Interviewer: The target is ribonuclease P protein component 2 from an Archaeoglobi archaeon: MKDERFRYLAIRIHSQEEIGEEEFARELWSSAYSLFGDLGVSRINLKLIRYSYPFAVVRCSHTSVEMLRSSLACMKEVNGKELCVQVLGISGTIKTAIEKFIQKRLSELGKAENHMSS

The starting antibody Fv, with its heavy chain (HC) and light chain (LC) each numbered sequentially, is: VH: EVKLVESGGGLVQPGGSLRLACATSGFSIKSYRISWVRQPPGKALEWLGFINPKFRSSTTEYSASVKGRFTISRDNSQSSLYLQMNTLRAEDSATYYCARDLNVFVHDLAYWGQGTLVTVSA VL: DIVMTQSPSSLAVSAGEKVTMNCKSSQSQLYGYYGDNRVAWYQQKPGQSPKLLIYWADVRNSGVPDRFTGSGSGTDFALTISSVQAEDLAVYYCKQSSSPQTFGGGTKLEIK

In silico complex, binder last:
Amino acid sequence: MKDERFRYLAIRIHSQEEIGEEEFARELWSSAYSLFGDLGVSRINLKLIRYSYPFAVVRCSHTSVEMLRSSLACMKEVNGKELCVQVLGISGTIKTAIEKFIQKRLSELGKAENHMSS
Amino acid sequence: EVKLVESGGGLVQPGGSLRLACATSGFSIKSYRISWVRQPPGKALEWLGFINPKFRSSTTEYSASVKGRFTISRDNSQSSLYLQMNTLRAEDSATYYCARDLNVFVHDLAYWGQGTLVTVSA
Amino acid sequence: DIVMTQSPSSLAVSAGEKVTMNCKSSQSQLYGYYGDNRVAWYQQKPGQSPKLLIYWADVRNSGVPDRFTGSGSGTDFALTISSVQAEDLAVYYCKQSSSPQTFGGGTKLEIK
């Protein structure tokens, strides 16, 4: 019996420059390989599910959440562009990752920004 | 519930100007890309342009057919989007829709208003 | 600009029949690291606003009946209705989402 379970990390990329999907993905895989090697990366079962700068949703095996978090945390530059990756939340579904940790936060940030800029 | 309502359509002479409004509710207007789309009577849909969310600096893009004549703007305090149409031509006669993307990742128009009719006639 | 060409321009079928309508893009719609086909399908019933049926070529939007299936890759895309219902009377549009976004010319579906 195979029982594949995934976790989805909603993330925000902080950079002074826009980071493209392909260059982000290549650096994410590079970071994971650098930390954990071929066998470790195969266990992560890493996939870039959604990408729209500055937001993304990244998948891993449910047992590999900390490996993926470490891989994201070690990303410091992509093609000479500095970046910092923030994990906004972790969910068992893509829908919750998007709605709860990205869309709801955007609504909450919009309210805070309107209040402050009034 | 996500809702969009267009207004401001009417009859206008060629060369004239008109300002359409799109009143929104059920979402934070500055957090989504919102487009204007038009449809001449009996003809196909035509995308006109969009305004990006605030986290993408509220940038705008336009189709070649309206660039330089039409301007999209947003008033976040009134939860409203506007289409300023200048130098109107007969071929601008259409029903005008505002529409919102499904989410920040999917740029397909999941929520539409009912439309407002613009007629450009001498 | 990317041209989206739909065929046929119109068709009429009996209720319960299977229909397929086509959309061809002037350039590939395969984008992103994993190769997502960014083509959508919209339904517009008489007197109504458009409704998003399918996005990314084959993903049904929430609330869209299972009889609607999107397919295709690269430049060639199709919308299939497995058993047409009377309420499916509409014009169907494909759209690509690169800037500037472009719609196809539409396929009018009539029910005999």
């Amino acid at each position: 019996m195979k029982d594949e379970r995934f976790r989805y990390l909603a993330i925000r990329i902080h950079s002074q420059e826009e980071i493209g999907e392909e260059e982000f993905a290549r650096e994410l895989w590079s970071s994971a390989y650098s930390l954990f090697g071929d066998l470790g990366v195969s266990r992560i079962n890493l996939k870039l599910i959604r990408y729209s700068y500055p937001f993304a949703v990244v998948r891993c095996s449910h047992t590999s959440v900390e490996m993926l978090r470490s891989s994201l945390a070690c990303m410091k530059e992509v093609n000479g562009k500095e970046l910092c990756v923030q994990v906004l939340g972790i969910s068992g579904t893509i829908k919750t990752a998007i709605e709860k940790f990205i869309q709801k936060r955007l609504s909450e940030l919009g309210k805070a920004e309107n209040h402050m800029s009034s | 519930e996500v809702k969009l309502v267009e207004s401001g359509g009417g009859l206008v002479q060629p060369g004239g100007s008109l300002r359409l409004a799109c009143a929104t509710s059920g979402f934070s207007i500055k957090s989504y890309r919102i487009s204007w789309v038009r449809q001449p009577p009996g003809k196909a849909l035509e995308w006109l342009g969009f305004i990006n969310p605030k986290f993408r600096s509220s940038t705008t893009e336009y189709s070649a057919s309206v660039k330089g004549r039409f301007t999209i703007s947003r008033d976040n305090s009134q939860s409203s989007l506007y289409l300023q149409m200048n130098t109107l031509r007969a071929e601008d006669s259409a029903t005008y829709y505002c529409a919102r993307d499904l989410n920040v990742f999917v740029h397909d128009l999941a929520y539409w208003g009912q439309g407002t009719l613009v007629t450009v006639s001498a | 600009d990317i041209v989206m060409t739909q065929s046929p321009s119109s068709l009429a079928v009996s209720a319960g029949e299977k229909v397929t309508m086509n959309c061809k893009s002037s350039q590939s719609q395969l984008y992103g690291y994993y190769g997502d086909n960014r083509v959508a399908w919209y339904q517009q019933k008489p007197g109504q606003s458009p409704k998003l049926l399918i996005y990314w070529a084959d993903v049904r939007n929430s609330g869209v009946p299972d009889r609607f299936t999107g397919s295709g890759s690269g430049t060639d895309f199709a919308l299939t209705i497995s058993s047409v219902q009377a309420e499916d009377l509409a014009v169907y549009y494909c759209k690509q989402s690169s800037s500037p976004q472009t719609f196809g010319g539409g396929t009018k579906l009539e029910i005999k």

Designer: All the structures and outcomes here are predictions from models, and none has been checked by experiment.

Interviewer: What does HC F105L do?

Designer: The modelled interaction gets much weaker. HC F105, in CDR-H3, sits between the target's strand residues R50, Y51, S52, F55, A56 and V57 and its helix residues I98 and I102. Leucine reaches only S52, F55 and I98. Hydrogen bonds from HC V104 to target S52 and from LC Y34 to target L48 also disappear, despite small gains elsewhere. Leucine is hydrophobic too, so the site probably needs the size and flat shape of the ring. The starting design remains our template, the best so far.

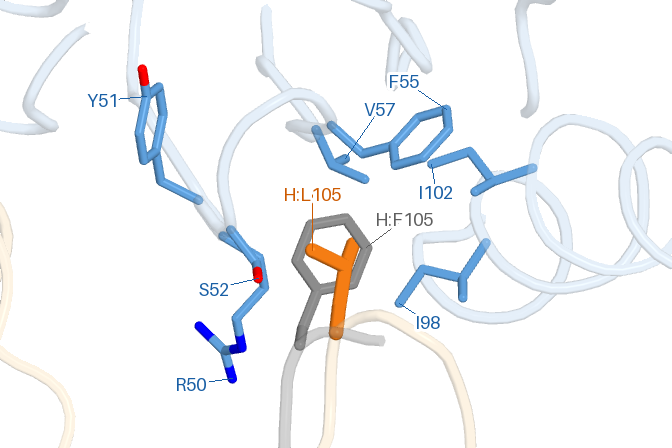
HC F105L among target R50, Y51, S52, F55, V57, I98 and I102, with the old side chain gray, the new one orange and the target's residues blue. Throughout, dashed lines are the polar contacts of just the one model drawn; the description keeps to bonds found in a majority of the models.

Interviewer: And HC K30L/F105R?

Designer: Predicted binding is greatly reduced, and the variant has no reliable placement on the target. In the template, HC K30 in CDR-H1 lies against target G110 and forms a salt bridge with E113, which leucine cannot do. Arginine at HC 105 would bring a positive charge into a largely hydrophobic site beside target R50. That seems the likelier problem, though the mutations come together.

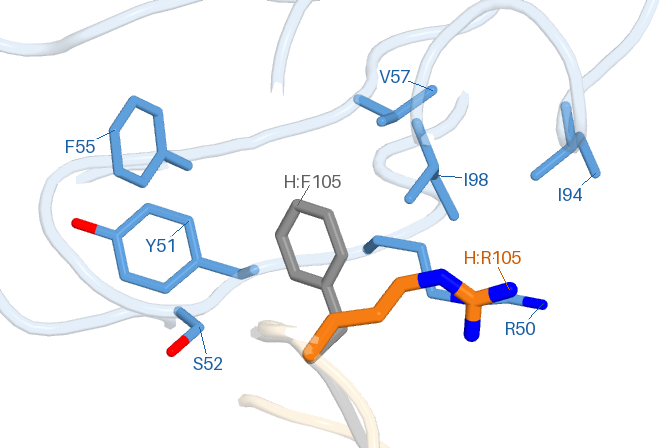
HC F105R, overlaid on the template's pose, near target R50, S52, F55, V57 and I98.

Interviewer: What happens with LC W56E?

Designer: Predicted binding is essentially unchanged. The CDR-L2 tryptophan rests against target R50, and glutamate replaces that contact with a salt bridge to the same residue. Arginine can partner either an aromatic ring or a carboxylate, and here the two seem about equivalent. The template keeps tryptophan.

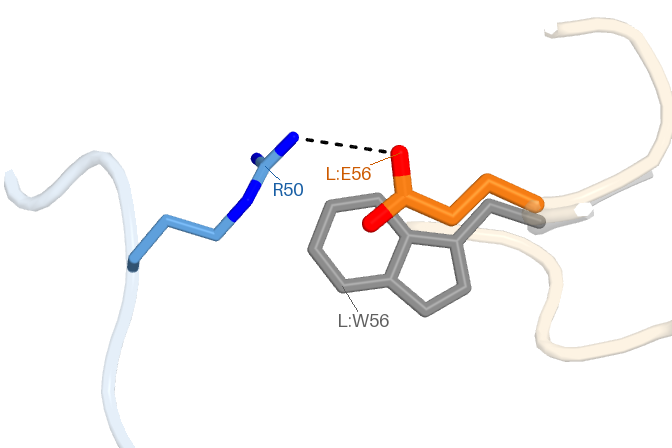
LC W56E beside target R50.

Interviewer: How about HC K30S?

Designer: The modelled interaction stays about the same. Serine gives up the contact with target G110 and the salt bridge, and only grazes E113. Exposed charge pairs often contribute little because water competes for both partners, which may be the case here. This mutation is not carried forward.

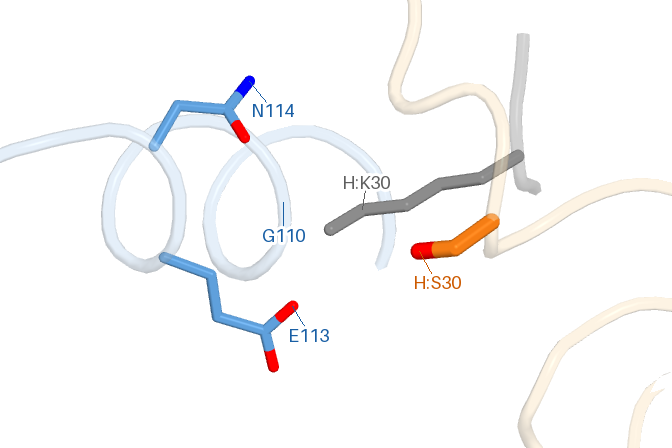
HC K30S near target G110, E113 and N114.

Interviewer: What comes of LC G32L?

Designer: Predicted binding is sharply reduced. This CDR-L1 glycine makes only a glancing contact with target E21, and with leucine the complex has no dependable pose. Glycine takes up little room and allows backbone angles that other residues disfavor, so leucine may crowd the target or distort the loop.

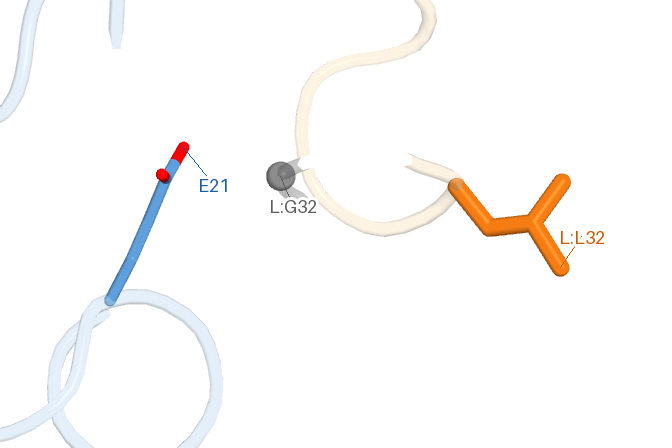
LC G32L, overlaid on the template's pose, next to target E21.

Interviewer: What about HC H107Q/LC Y34N?

Designer: The modelled interaction gets stronger, and this variant becomes the template. HC H107 in CDR-H3 only brushes target S52, and glutamine makes no lasting contact. In CDR-L1, asparagine loses the tyrosine's packing against target K47 and L48 but still hydrogen-bonds to the L48 backbone, so the ring appears dispensable. Meanwhile, HC R56 in CDR-H2 trades a salt bridge with target E18 for a hydrogen bond to S52. The contacts offer no clear reason for the gain, and neither mutation can take the credit alone.

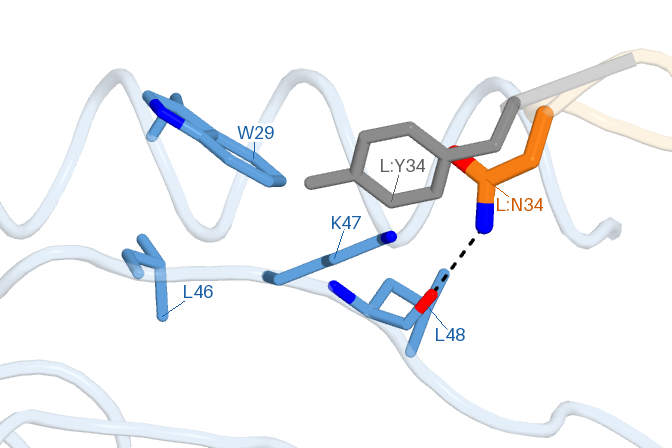
LC Y34N with target W29, L46, K47 and L48.

Interviewer: How does HC K30R/S31D fare?

Designer: Predicted binding is reduced. In the current template, HC K30 touches target G110, hydrogen-bonds to its backbone and to N114, and pairs with E113. Arginine retains only the packing against G110. HC S31 hydrogen-bonds to the backbone of target L106 and S107, whereas aspartate merely leans on L106. Other contacts with target S52, Q103 and S107 fade too. Since serine at HC 30 is tolerated in the starting design, I suspect the aspartate, whose side chain cannot donate a hydrogen bond as serine's can, but no variant isolates it.

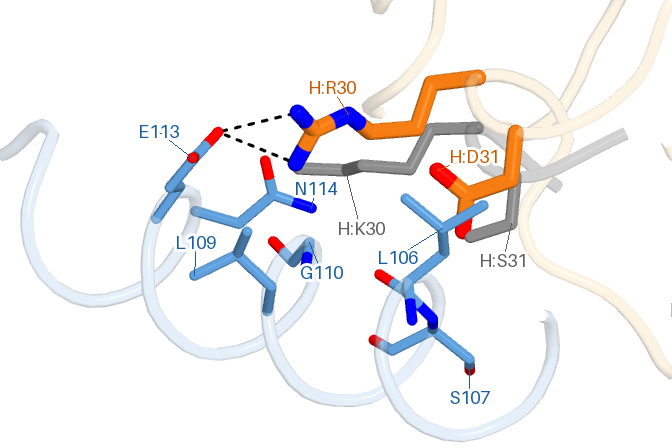
HC K30R/S31D alongside target L106, S107, G110, E113 and N114.

Interviewer: What is the effect of HC Y32R/F105I?

Designer: The modelled interaction becomes far weaker, with no trustworthy binding pose. HC Y32 in CDR-H1 normally lies against target Q103 and hydrogen-bonds to it. This variant removes both that ring and the one at HC 105. Isoleucine plausibly underfills the site as leucine does, although the arginine may also contribute.

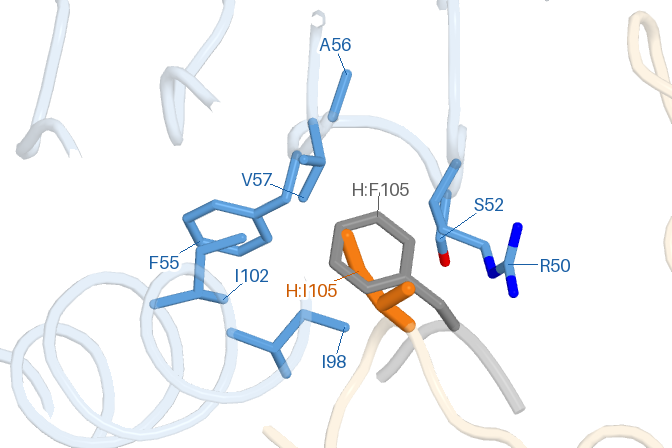
HC F105I with target R50, S52, F55, A56, V57, I98 and I102.

Interviewer: And HC N103H/LC R38N?

Designer: That reduces predicted binding. In CDR-H3, histidine touches target I98 and Q103 just as asparagine does. LC R38 in CDR-L1, which forms a salt bridge with target E21 in the starting design, now only skims it, and asparagine there has no consistent contact. Losing a positive charge near E21 could matter, as could the bulkier histidine, but these small contact changes don't settle it.

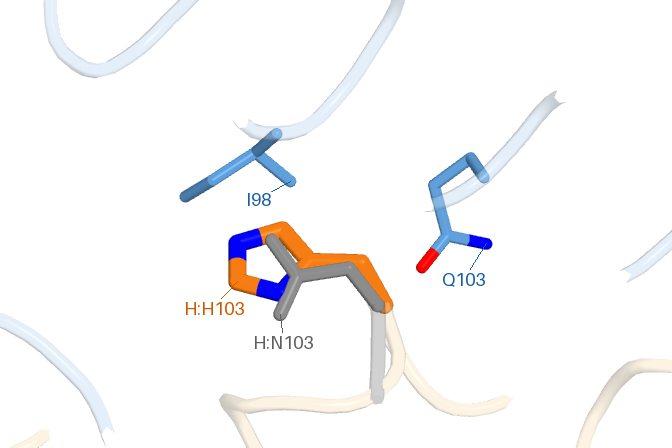
HC N103H beside target I98 and Q103.

Interviewer: What does HC L102I give?

Designer: Predicted binding is improved, so the template takes on this mutation. Neither leucine nor isoleucine at this CDR-H3 position keeps in contact with the target, and HC N103 and V104 actually lose their packing against target Q103. The contacts therefore don't explain the result. Isoleucine branches closer to the backbone and might steady the loop that presents HC F105, but that is conjecture.

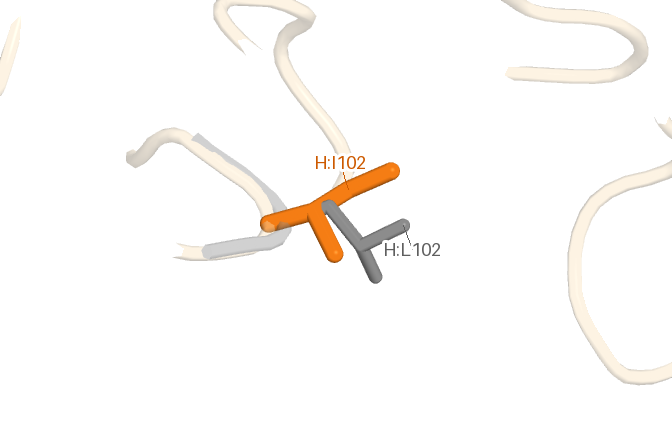
HC L102I, with no target residue close enough to be drawn.

Interviewer: And HC N103T?

Designer: The modelled interaction gets much weaker. Threonine still meets target I98, and HC V104 regains contact with Q103, while HC S31 loses its hydrogen bond to the L106 backbone. That seems too little to account for so large a drop. Both variants that replace this asparagine lose predicted binding, so its particular shape may help organize CDR-H3.

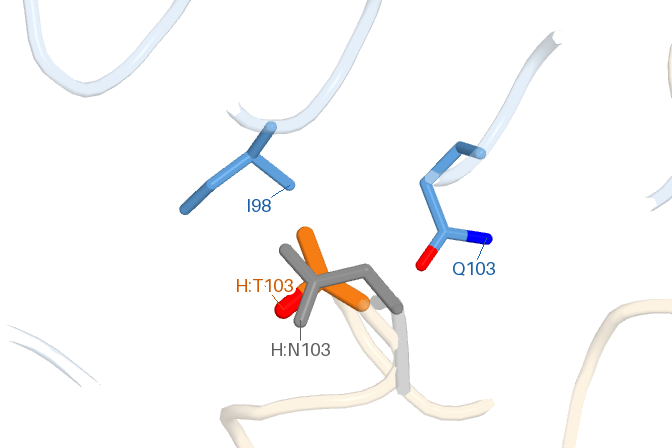
HC N103T near target I98 and Q103.

Interviewer: What about HC S28T?

Designer: There is no real change in predicted binding. Serine and threonine both rest against target S107, on the helix facing CDR-H1. The extra methyl group apparently fits without adding anything useful, and the template keeps serine.

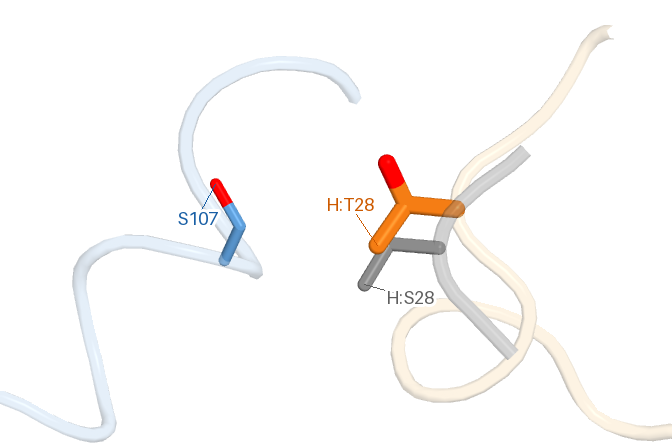
HC S28T against target S107.

Interviewer: How does HC S28R/Y32D turn out?

Designer: Predicted binding is heavily reduced, and the antibody's position on the target becomes uncertain. Small HC S28, next to target S107, gives way to a long charged residue, while a short acid replaces the ring lying against target Q103. Both variants that lose HC Y32 fare badly, which suggests the tyrosine matters, but each carries a second mutation.

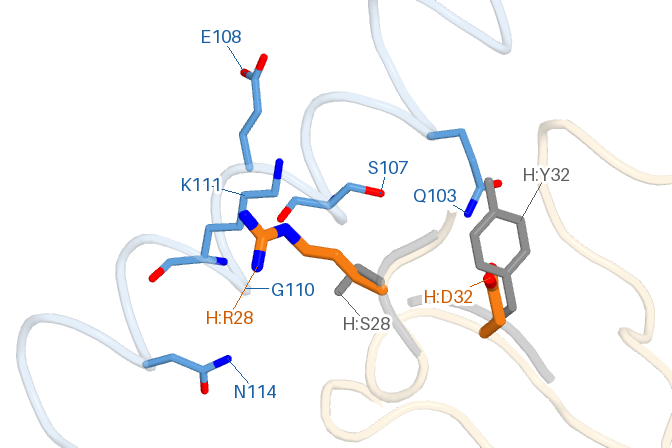
HC S28R/Y32D, overlaid on the template's pose, near target Q103, S107, E108, G110, K111 and N114.

Interviewer: What happens with LC G32S?

Designer: The modelled interaction gets weaker. Glycine lightly touches target E21 and E22, and serine presses against E21. However, neighboring LC Y33 loses its backbone hydrogen bond to E21, and HC S31 loses its bond to the target L106 backbone. Taken with the leucine result, this suggests that even a small side chain disturbs how CDR-L1 sits.

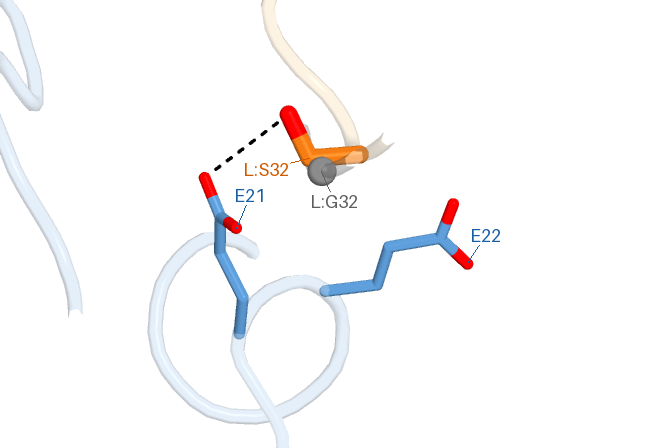
LC G32S beside target E21 and E22.

Interviewer: And LC Y33I?

Designer: Predicted binding is improved, and this becomes the template. The CDR-L1 tyrosine lies along target E21, E22, A25 and W29. Isoleucine preserves the backbone hydrogen bond to E21 and the contacts with E21 and E22, but exchanges A25 and W29 for L48. A compact hydrophobic side chain may fit better between that helix and the neighboring strand.

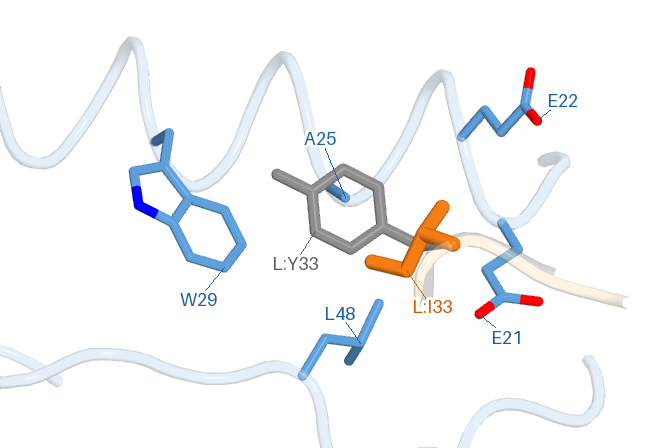
LC Y33I among target E21, E22, A25, W29 and L48.

Interviewer: Which design comes out best overall?

Designer: The one carrying HC L102I/H107Q and LC Y33I/Y34N. Its predicted binding is greatly improved over the start, and its interface is modelled with confidence.

Its sequence is: VH: EVKLVESGGGLVQPGGSLRLACATSGFSIKSYRISWVRQPPGKALEWLGFINPKFRSSTTEYSASVKGRFTISRDNSQSSLYLQMNTLRAEDSATYYCARDINVFVQDLAYWGQGTLVTVSA VL: DIVMTQSPSSLAVSAGEKVTMNCKSSQSQLYGINGDNRVAWYQQKPGQSPKLLIYWADVRNSGVPDRFTGSGSGTDFALTISSVQAEDLAVYYCKQSSSPQTFGGGTKLEIK

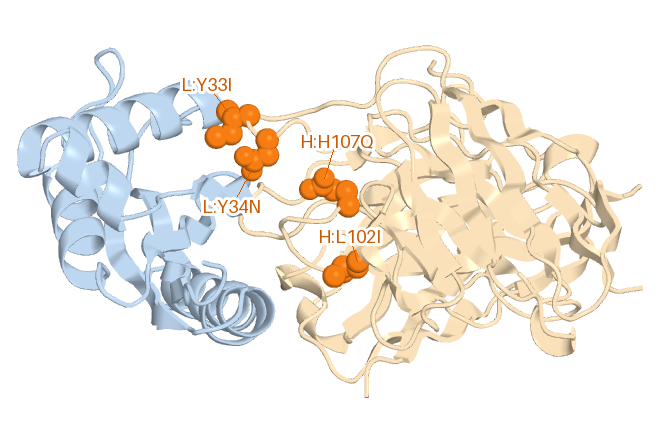
The whole final complex, with the target pale blue, the binder pale orange and the side chains that differ from the start as orange spheres.

Interviewer: So what does this target want from a binder?

Designer: The predictions favor phenylalanine at HC 105, filling the site between the target's R50–V57 strands and helix residues I98 and I102. Beside it, they favor asparagine at HC 103 and isoleucine at HC 102, while the HC V104 backbone hydrogen-bonds to target S52 and Q103. In CDR-H2, HC F55 covers target P54, F55 and L106, and HC R56 bonds to S52 and Y53, though neither is varied here. Along the target's Q103–S107 stretch, the safest choices are tyrosine at HC 32 and serine at HC 31.

In CDR-L1, the predictions favor glycine at LC 32 and isoleucine at LC 33, near target E21 and L48. Asparagine at LC 34, bonded to the L48 backbone, is favored in combination with HC Q107. HC 28, HC 30 and LC 56 each tolerate a substitution, and making or losing a salt bridge at the latter two has little predicted effect on its own. The changes to avoid are an aliphatic or charged residue at HC 105, a side chain at LC 32, threonine at HC 103 and, less certainly, charged replacements at HC 31 and 32.